Mutations in a minibinder against a DUF1326 domain-containing protein

The starting design is a helical minibinder of 84 residues that lays its second and third helices against loops of the target, a DUF1326 domain-containing protein from Hyphomicrobiales.

Target sequence: MPAYAHEAPTGWRYPYSCCSGFDCREVSSKVIGEGPEGYVIKGTGEIVSYSDARLKNSPDGEYHWCSVAGADDTRTICLFVPPHSF

Starting design: SMSEKELRAFIREKLEAMRKNALAISRANHELVEALEMTEEELKEFKELVRLFAKNPKSEKILEEIRAFLYRAMKNHLARLAAQ

Predicted starting complex, target first:
């Protein structure tokens, strides 16, 4: 496997628009909050609006956060959230 | 595969793209990592440099450090190809 792991743990691949696995990783549900305007990246306070194009349904039911260089303190490129049950 | 001349032009193009925004930085990173076939150790160093740039995107000093790193990674890549 390539060292730049652009694959999620369950074998699906992060879309190119969300970039490489060095930007993206699975995160604990504790990293992501839900506010009235959107999801909140708790460590930075960044809000990803519920209508934001960066917001994606997670195909494996886990949260995945893609940030610049995969760092905990940089801006969001994509956010994958578990789909709502209904 | 790309020649050294082509790789230098590619690196310059991607460095300029990194000036635009977060998505442009990430796309340039992906393309550079793949084109240079960066090792795990190179990826760790590159990731830290890009993190620093993302926090201070007007820093020409950090961008120059990234450029110097990319030229070293390019030379390492070409040396690996020549050894095969």
């Amino acid at each position: 496997m390539p060292a730049y792991a652009h694959e999620a743990p369950t074998g699906w691949r992060y879309p190119y628009s969300c970039c490489s696995g060095f930007d993206c990783r699975e995160v604990s549900s504790k990293v992501i909050g839900e506010g009235p305007e959107g999801y909140v990246i708790k460590g930075t306070g960044e809000i990803v609006s519920y209508s934001d194009a960066r917001l994606k349904n997670s195909p494996d039911g886990e949260y995945h956060w893609c940030s610049v260089a995969g760092a905990d303190d940089t801006r969001t490129i994509c956010l994958f959230v578990p789909p709502h049950s209904f | 595969s790309m020649s050294e001349k082509e790789l230098r032009a590619f690196i310059r193009e991607k460095l300029e793209a990194m000036r635009k925004n977060a998505l442009a930085i990430s796309r340039a990173n992906h393309e550079l990592v793949e084109a240079l076939e960066m090792t795990e150790e190179e990826l760790k160093e590159f990731k830290e440099l890009v993190r620093l740039f993302a926090k201070n995107p007007k820093s020409e000093k950090i961008l120059e450090e990234i450029r110097a790193f990319l030229y070293r990674a390019m030379k390492n890549h070409l040396a690996r190809l020549a050894a095969q």

On binder helix 2, Ile25, Ser26, His30, Glu31 and Val33 cover a patch formed by target Tyr4, Tyr16, Cys19, Ser20 and Val68. On helix 3, Leu43 and Lys47 meet target Phe22, Val50 and Ala54 meet target Ala69 and Val68, and Arg51 and Lys55 form salt bridges with target Asp73. All structures and mutational effects here come from computation, not from experiment.

The first design carries N29S, at a helix 2 asparagine with no persistent target contact. It is predicted to bind better, and the mutation is kept. Serine is smaller but makes no lasting contact in this model either, so the contacts leave the gain unexplained.

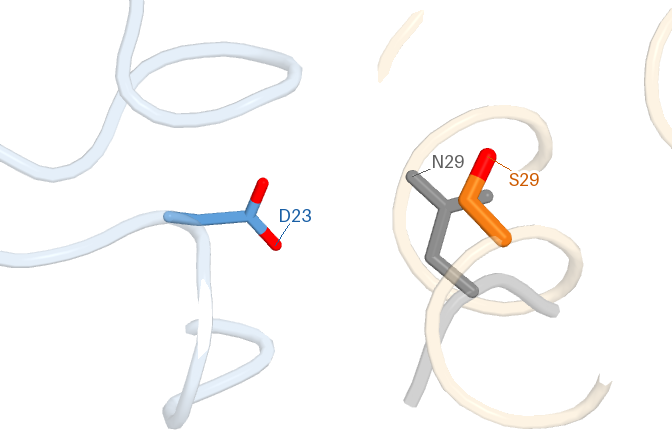
N29S near target Asp23, with the old side chain gray, the new one orange and the target blue. Each close-up shows one of several predicted models, with close polar atoms joined by dashes; the text goes by what most predictions agree on, which may be fewer bonds.

R8K changes a helix 1 arginine that lies away from the target. Predicted binding is about the same as for the best design so far, and Arg8 stays. The lysine is also outside the interface, although binder Ala22 gains a contact with target Arg75.

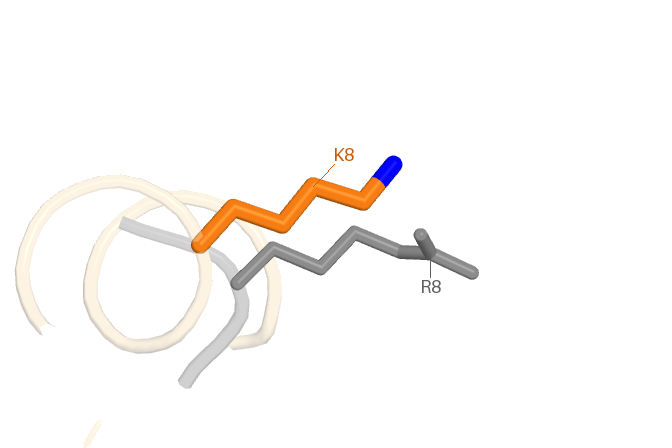
R8K, with no target residue near enough to draw.

L43F puts an aromatic ring in place of the helix 3 leucine resting against target Phe22. The design is predicted to bind worse and is dropped. Phenylalanine still meets Phe22, but its bulk may be harder to accommodate.

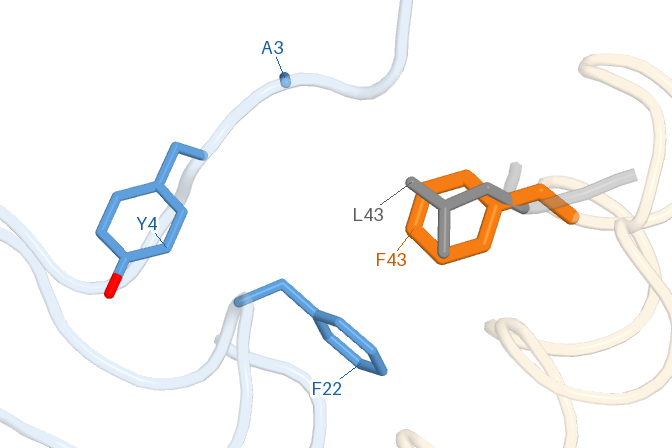
L43F with target Ala3, Tyr4 and Phe22.

L43I exchanges the same leucine, beside target Phe22, for its isomer. This design is predicted to bind better and becomes the best design so far. Isoleucine keeps the contact, and binder His30 gains a hydrogen bond to target Ser20. Branching nearer the backbone may let the helices settle more comfortably on the target.

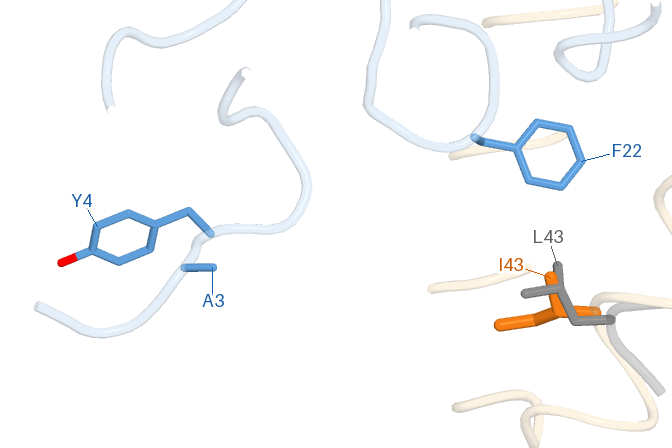
L43I with target Ala3, Tyr4 and Phe22.

V50E introduces a charge where a helix 3 valine touches target Ala69. The design is predicted to bind far worse, and Val50 stays. No reliable binding arrangement emerges, plausibly because a carboxylate would have to shed water to sit against a methyl group.

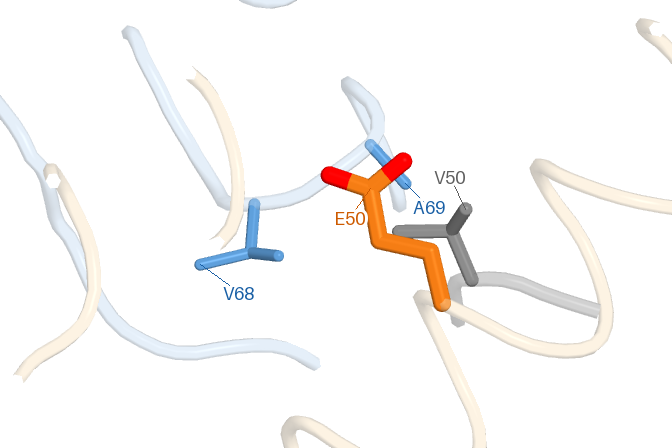
V50E with target Val68 and Ala69.

V50L lengthens that side chain at target Ala69 while keeping it nonpolar. Predicted binding is worse, so valine again remains. Leucine contacts target Phe22 instead, binder Ser26 and Ser29 lose their contacts with target Cys19 and Phe22, and the hydrogen bonds to target Ser20 rearrange. The extra length appears to disturb the seating of helix 2.

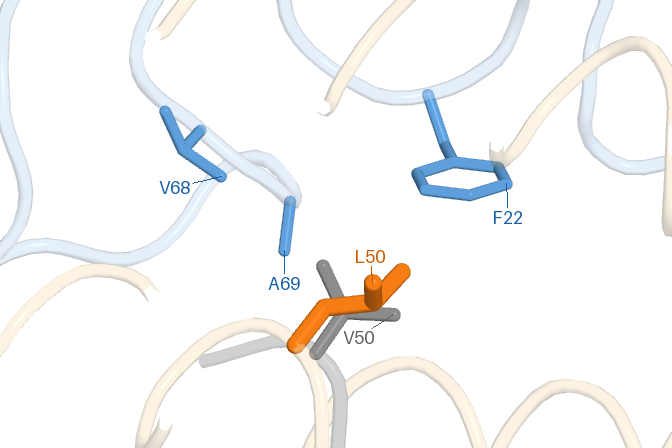
V50L with target Phe22, Val68 and Ala69.

E34R reverses the charge of a helix 2 glutamate that has no regular partner on the target. Predicted binding is essentially unchanged, and the mutation is not kept. Arginine finds no partner either, suggesting that charge matters little here.

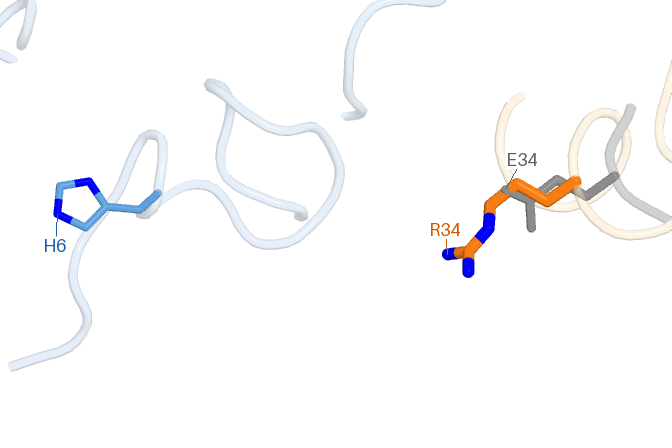
E34R near target His6.

K47V replaces a helix 3 lysine that lies against target Phe22 and hydrogen bonds to its backbone. The design is predicted to bind far worse and is discarded. Its placement on the target becomes uncertain, probably because valine has neither the reach nor a side-chain hydrogen bond donor.

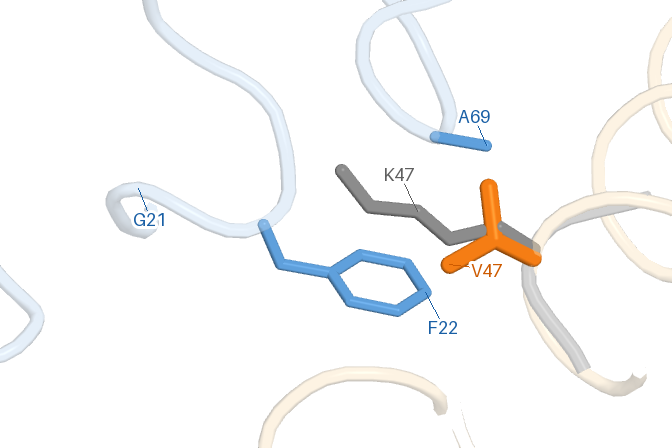
K47V overlaid on the earlier design's pose, with target Gly21, Phe22 and Ala69.

R51L substitutes leucine for the helix 3 arginine that touches target Ala71 and forms a salt bridge with target Asp73. Predicted binding is far worse, and Arg51 stays. The modelled complex is poorly defined, which may reflect the missing charge pair.

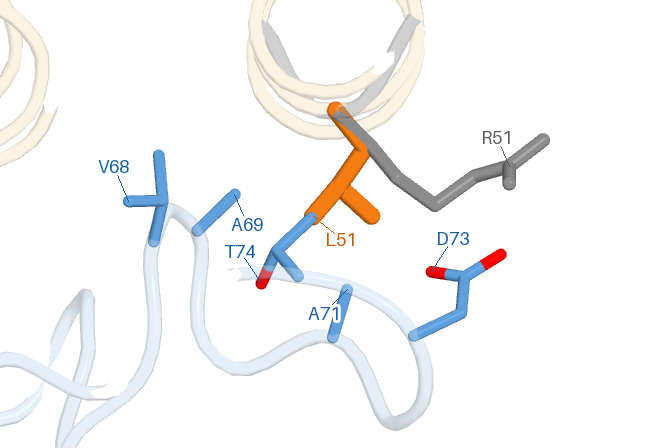
R51L overlaid on the earlier design's pose, with target Ala71, Asp73 and Thr74.

H30L replaces the helix 2 histidine that touches and hydrogen bonds to target Ser20. The design is predicted to bind better, and the mutation joins N29S and L43I. Leucine nestles among target Tyr16, Cys19 and Phe22, and covering these largely nonpolar groups seems to outweigh the lost bond. Binder Ala22 and Lys47 also gain contacts with target Arg75 and Ala69, while binder Phe46 leaves target Phe22.

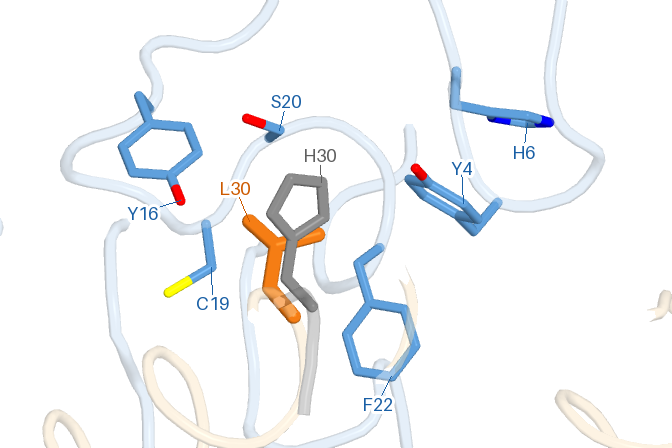
H30L with target Tyr16, Cys19, Ser20 and Phe22.

R51K keeps a positive charge where arginine meets target Ala71 and pairs with target Asp73. It is predicted to bind far worse than the best design so far and is dropped. Lysine touches Ala71 but forms no salt bridge. Binder Lys55 also loses its hydrogen bond to the Asp73 backbone, and binder Leu30 parts from target Phe22. Arginine's reach and forked tip appear to matter beyond charge alone.

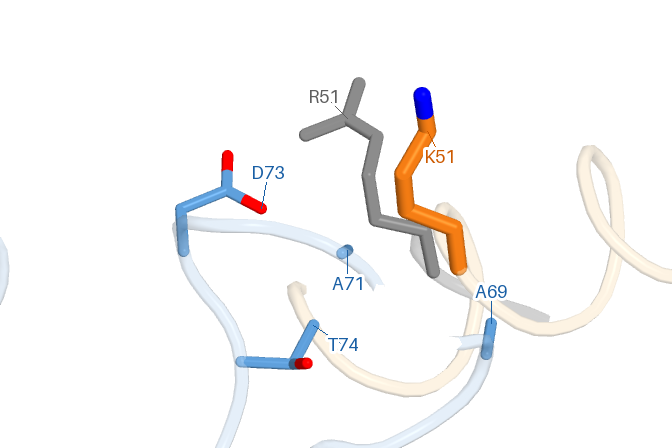
R51K with target Ala69, Ala71, Asp73 and Thr74.

S26R enlarges a helix 2 serine that sits against target Cys19 and Ile77 and hydrogen bonds to target Asp23. The design is predicted to bind far worse, and Ser26 stays. The binder can no longer be placed reliably, suggesting that the site is too tight for arginine despite the nearby acid.

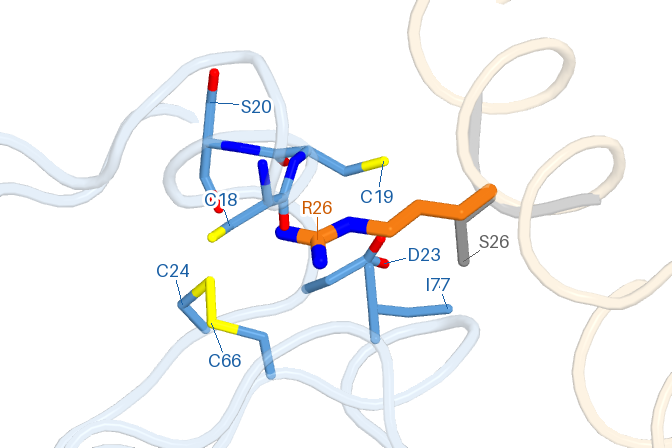
S26R overlaid on the earlier design's pose, with target Cys19, Asp23 and Ile77.

I43V trims the helix 3 isoleucine, which now only grazes target Phe22. The design is predicted to bind about equally well, and Ile43 is retained. Valine makes the same light contact, so the extra carbon seems to contribute little.

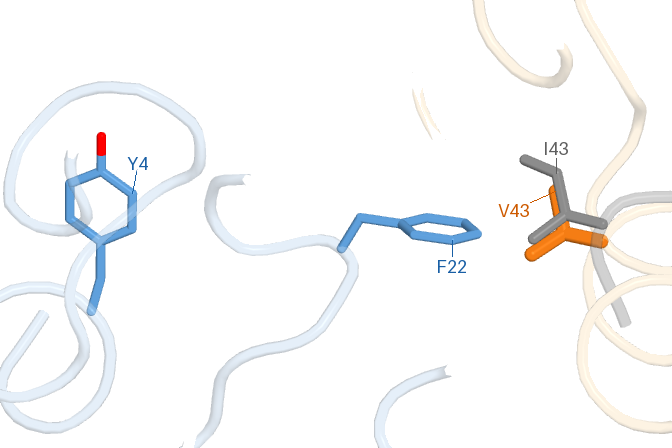
I43V with target Tyr4 and Phe22.

R51V puts a short nonpolar side chain in place of the arginine engaging target Ala71 and Asp73. Predicted binding is worse, and the mutation is set aside. Valine touches target Ala71 and Thr74, which apparently cannot offset losing the salt bridge and the bond from binder Lys55 to the Asp73 backbone.

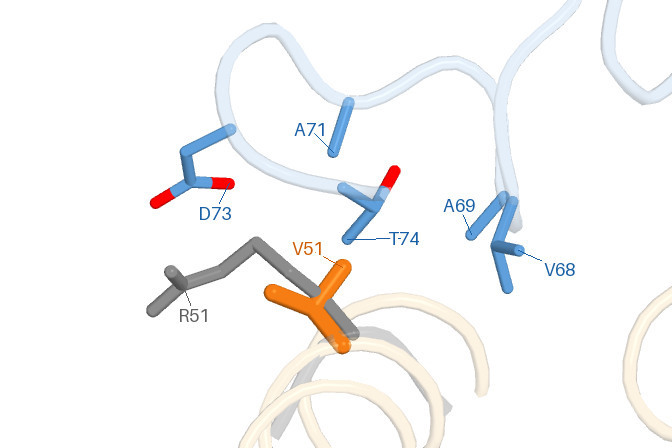
R51V with target Ala71, Asp73 and Thr74.

S26T adds a methyl group to the serine lying among target Cys19, Asp23 and Ile77. The design is predicted to bind far worse and is not kept. Threonine touches Cys19 and Asp23 but lacks the hydrogen bond, and binder Ala22 and Ile25 separate from target Arg75 and Val68. Even this small addition may wedge helix 2 away.

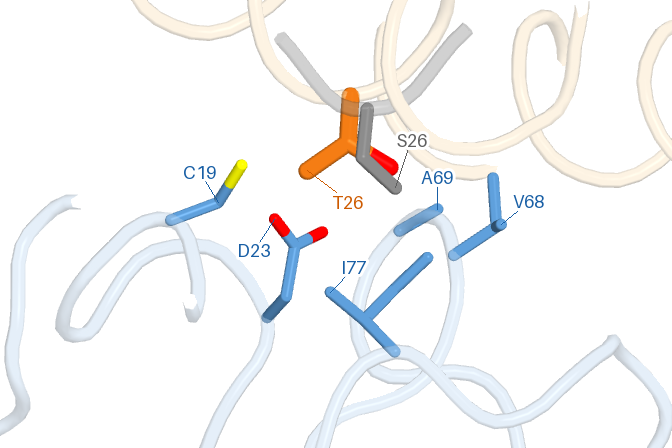
S26T with target Cys19, Asp23, Val68 and Ile77.

R51H places an imidazole ring where arginine contacts target Ala71 and Asp73. Predicted binding is far worse, so arginine remains. No dependable complex is modelled. Histidine is shorter and mostly uncharged, and probably cannot sustain the salt bridge.

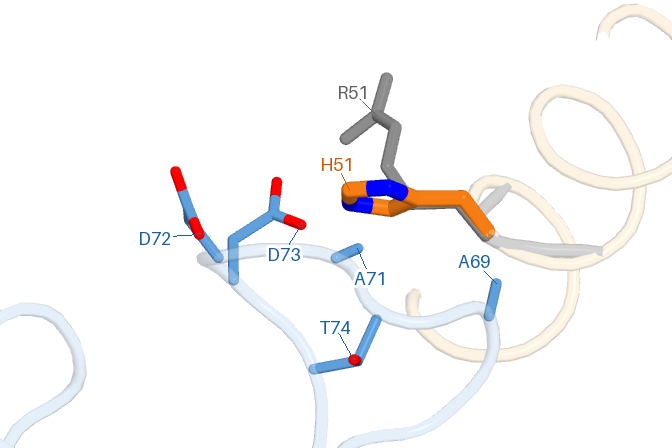
R51H overlaid on the earlier design's pose, with target Ala71, Asp72 and Asp73.

L23D puts an acid at a helix 2 leucine that brushes target Ser17 and Ile77. The design is predicted to bind worse, and Leu23 stays. Aspartate forms a salt bridge with target Arg75, but binder Ala22 and Ile25 lose contact with target Arg75 and Val68, and binder Ser26 loses its bond to target Asp23. The new pair seems to cost more than it brings.

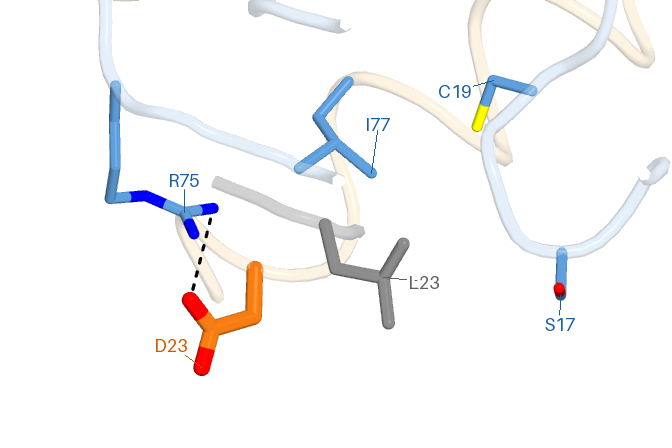
L23D with target Ser17, Cys19, Arg75 and Ile77.

A54E replaces the helix 3 alanine facing target Val68 with glutamate. This design is predicted to bind far worse and is discarded. Its position on the target is unresolved, likely because a large charged group suits this close nonpolar contact poorly.

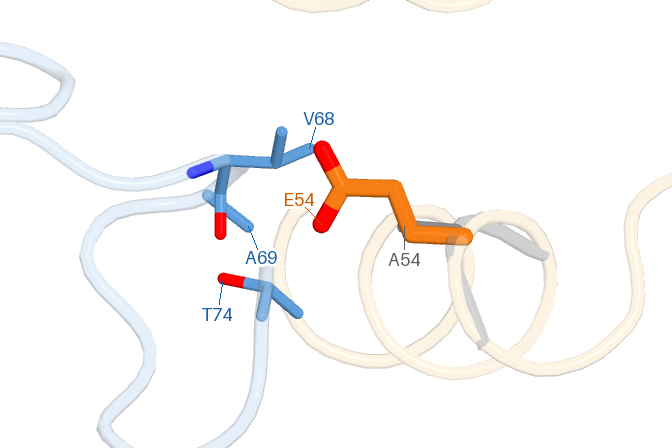
A54E overlaid on the earlier design's pose, with target Val68, Ala69 and Thr74.

R27M removes the charge of a helix 2 arginine in faint contact with target Ser17 and Cys19. Predicted binding is about the same, and Arg27 remains. Methionine lies against target Tyr16 and Cys19, but these contacts bring no evident benefit.

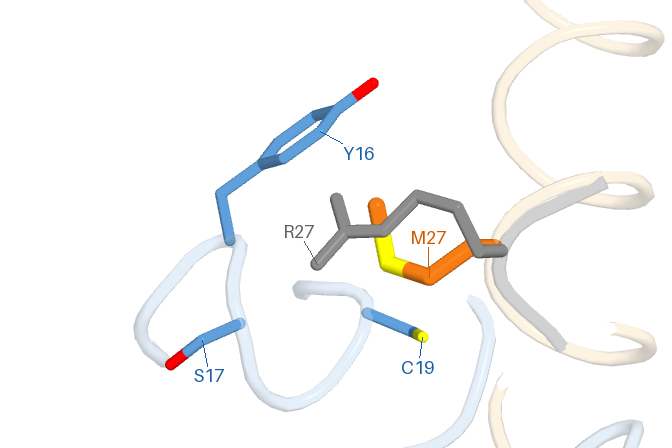
R27M with target Tyr16, Ser17 and Cys19.

The best design overall combines N29S, L43I and H30L. It is predicted to bind far better than the starting design, and its interface is modelled with confidence.

Final design: SMSEKELRAFIREKLEAMRKNALAISRASLELVEALEMTEEEIKEFKELVRLFAKNPKSEKILEEIRAFLYRAMKNHLARLAAQ

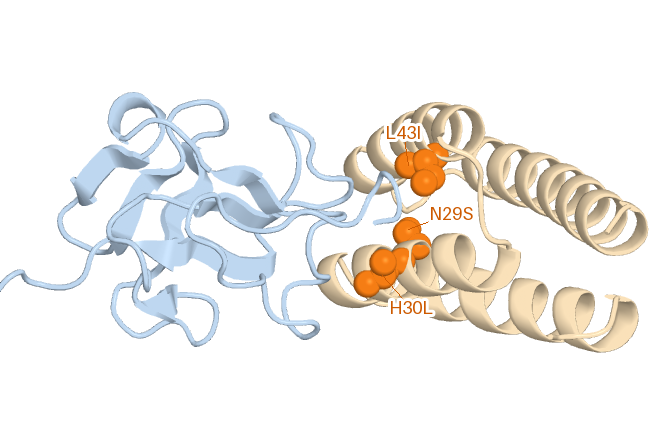
The final complex, with the target pale blue, the binder pale orange and side chains that differ from the start as orange spheres.

Against this target, the predictions favor a close nonpolar fit supported by specific polar contacts. On binder helix 2, they favor leucine at position 30 against target Tyr16, Cys19 and Phe22, serine at 29 beside Phe22, and serine at 26 bonded to target Asp23. On helix 3, they favor compact side chains: isoleucine or valine at 43, valine at 50 against target Ala69, and alanine at 54 against target Val68. Long basic side chains complete the interface, with binder Lys47 reaching the backbone of target Phe22 and binder Arg51 and Lys55 pairing with target Asp73, although Lys55 is untested by mutation.

The predictions disfavor added bulk at binder positions 26, 43 and 50, acidic residues at 23, 50 and 54, and shortening Lys47 to valine. They also disfavor every replacement tried for Arg51, including lysine.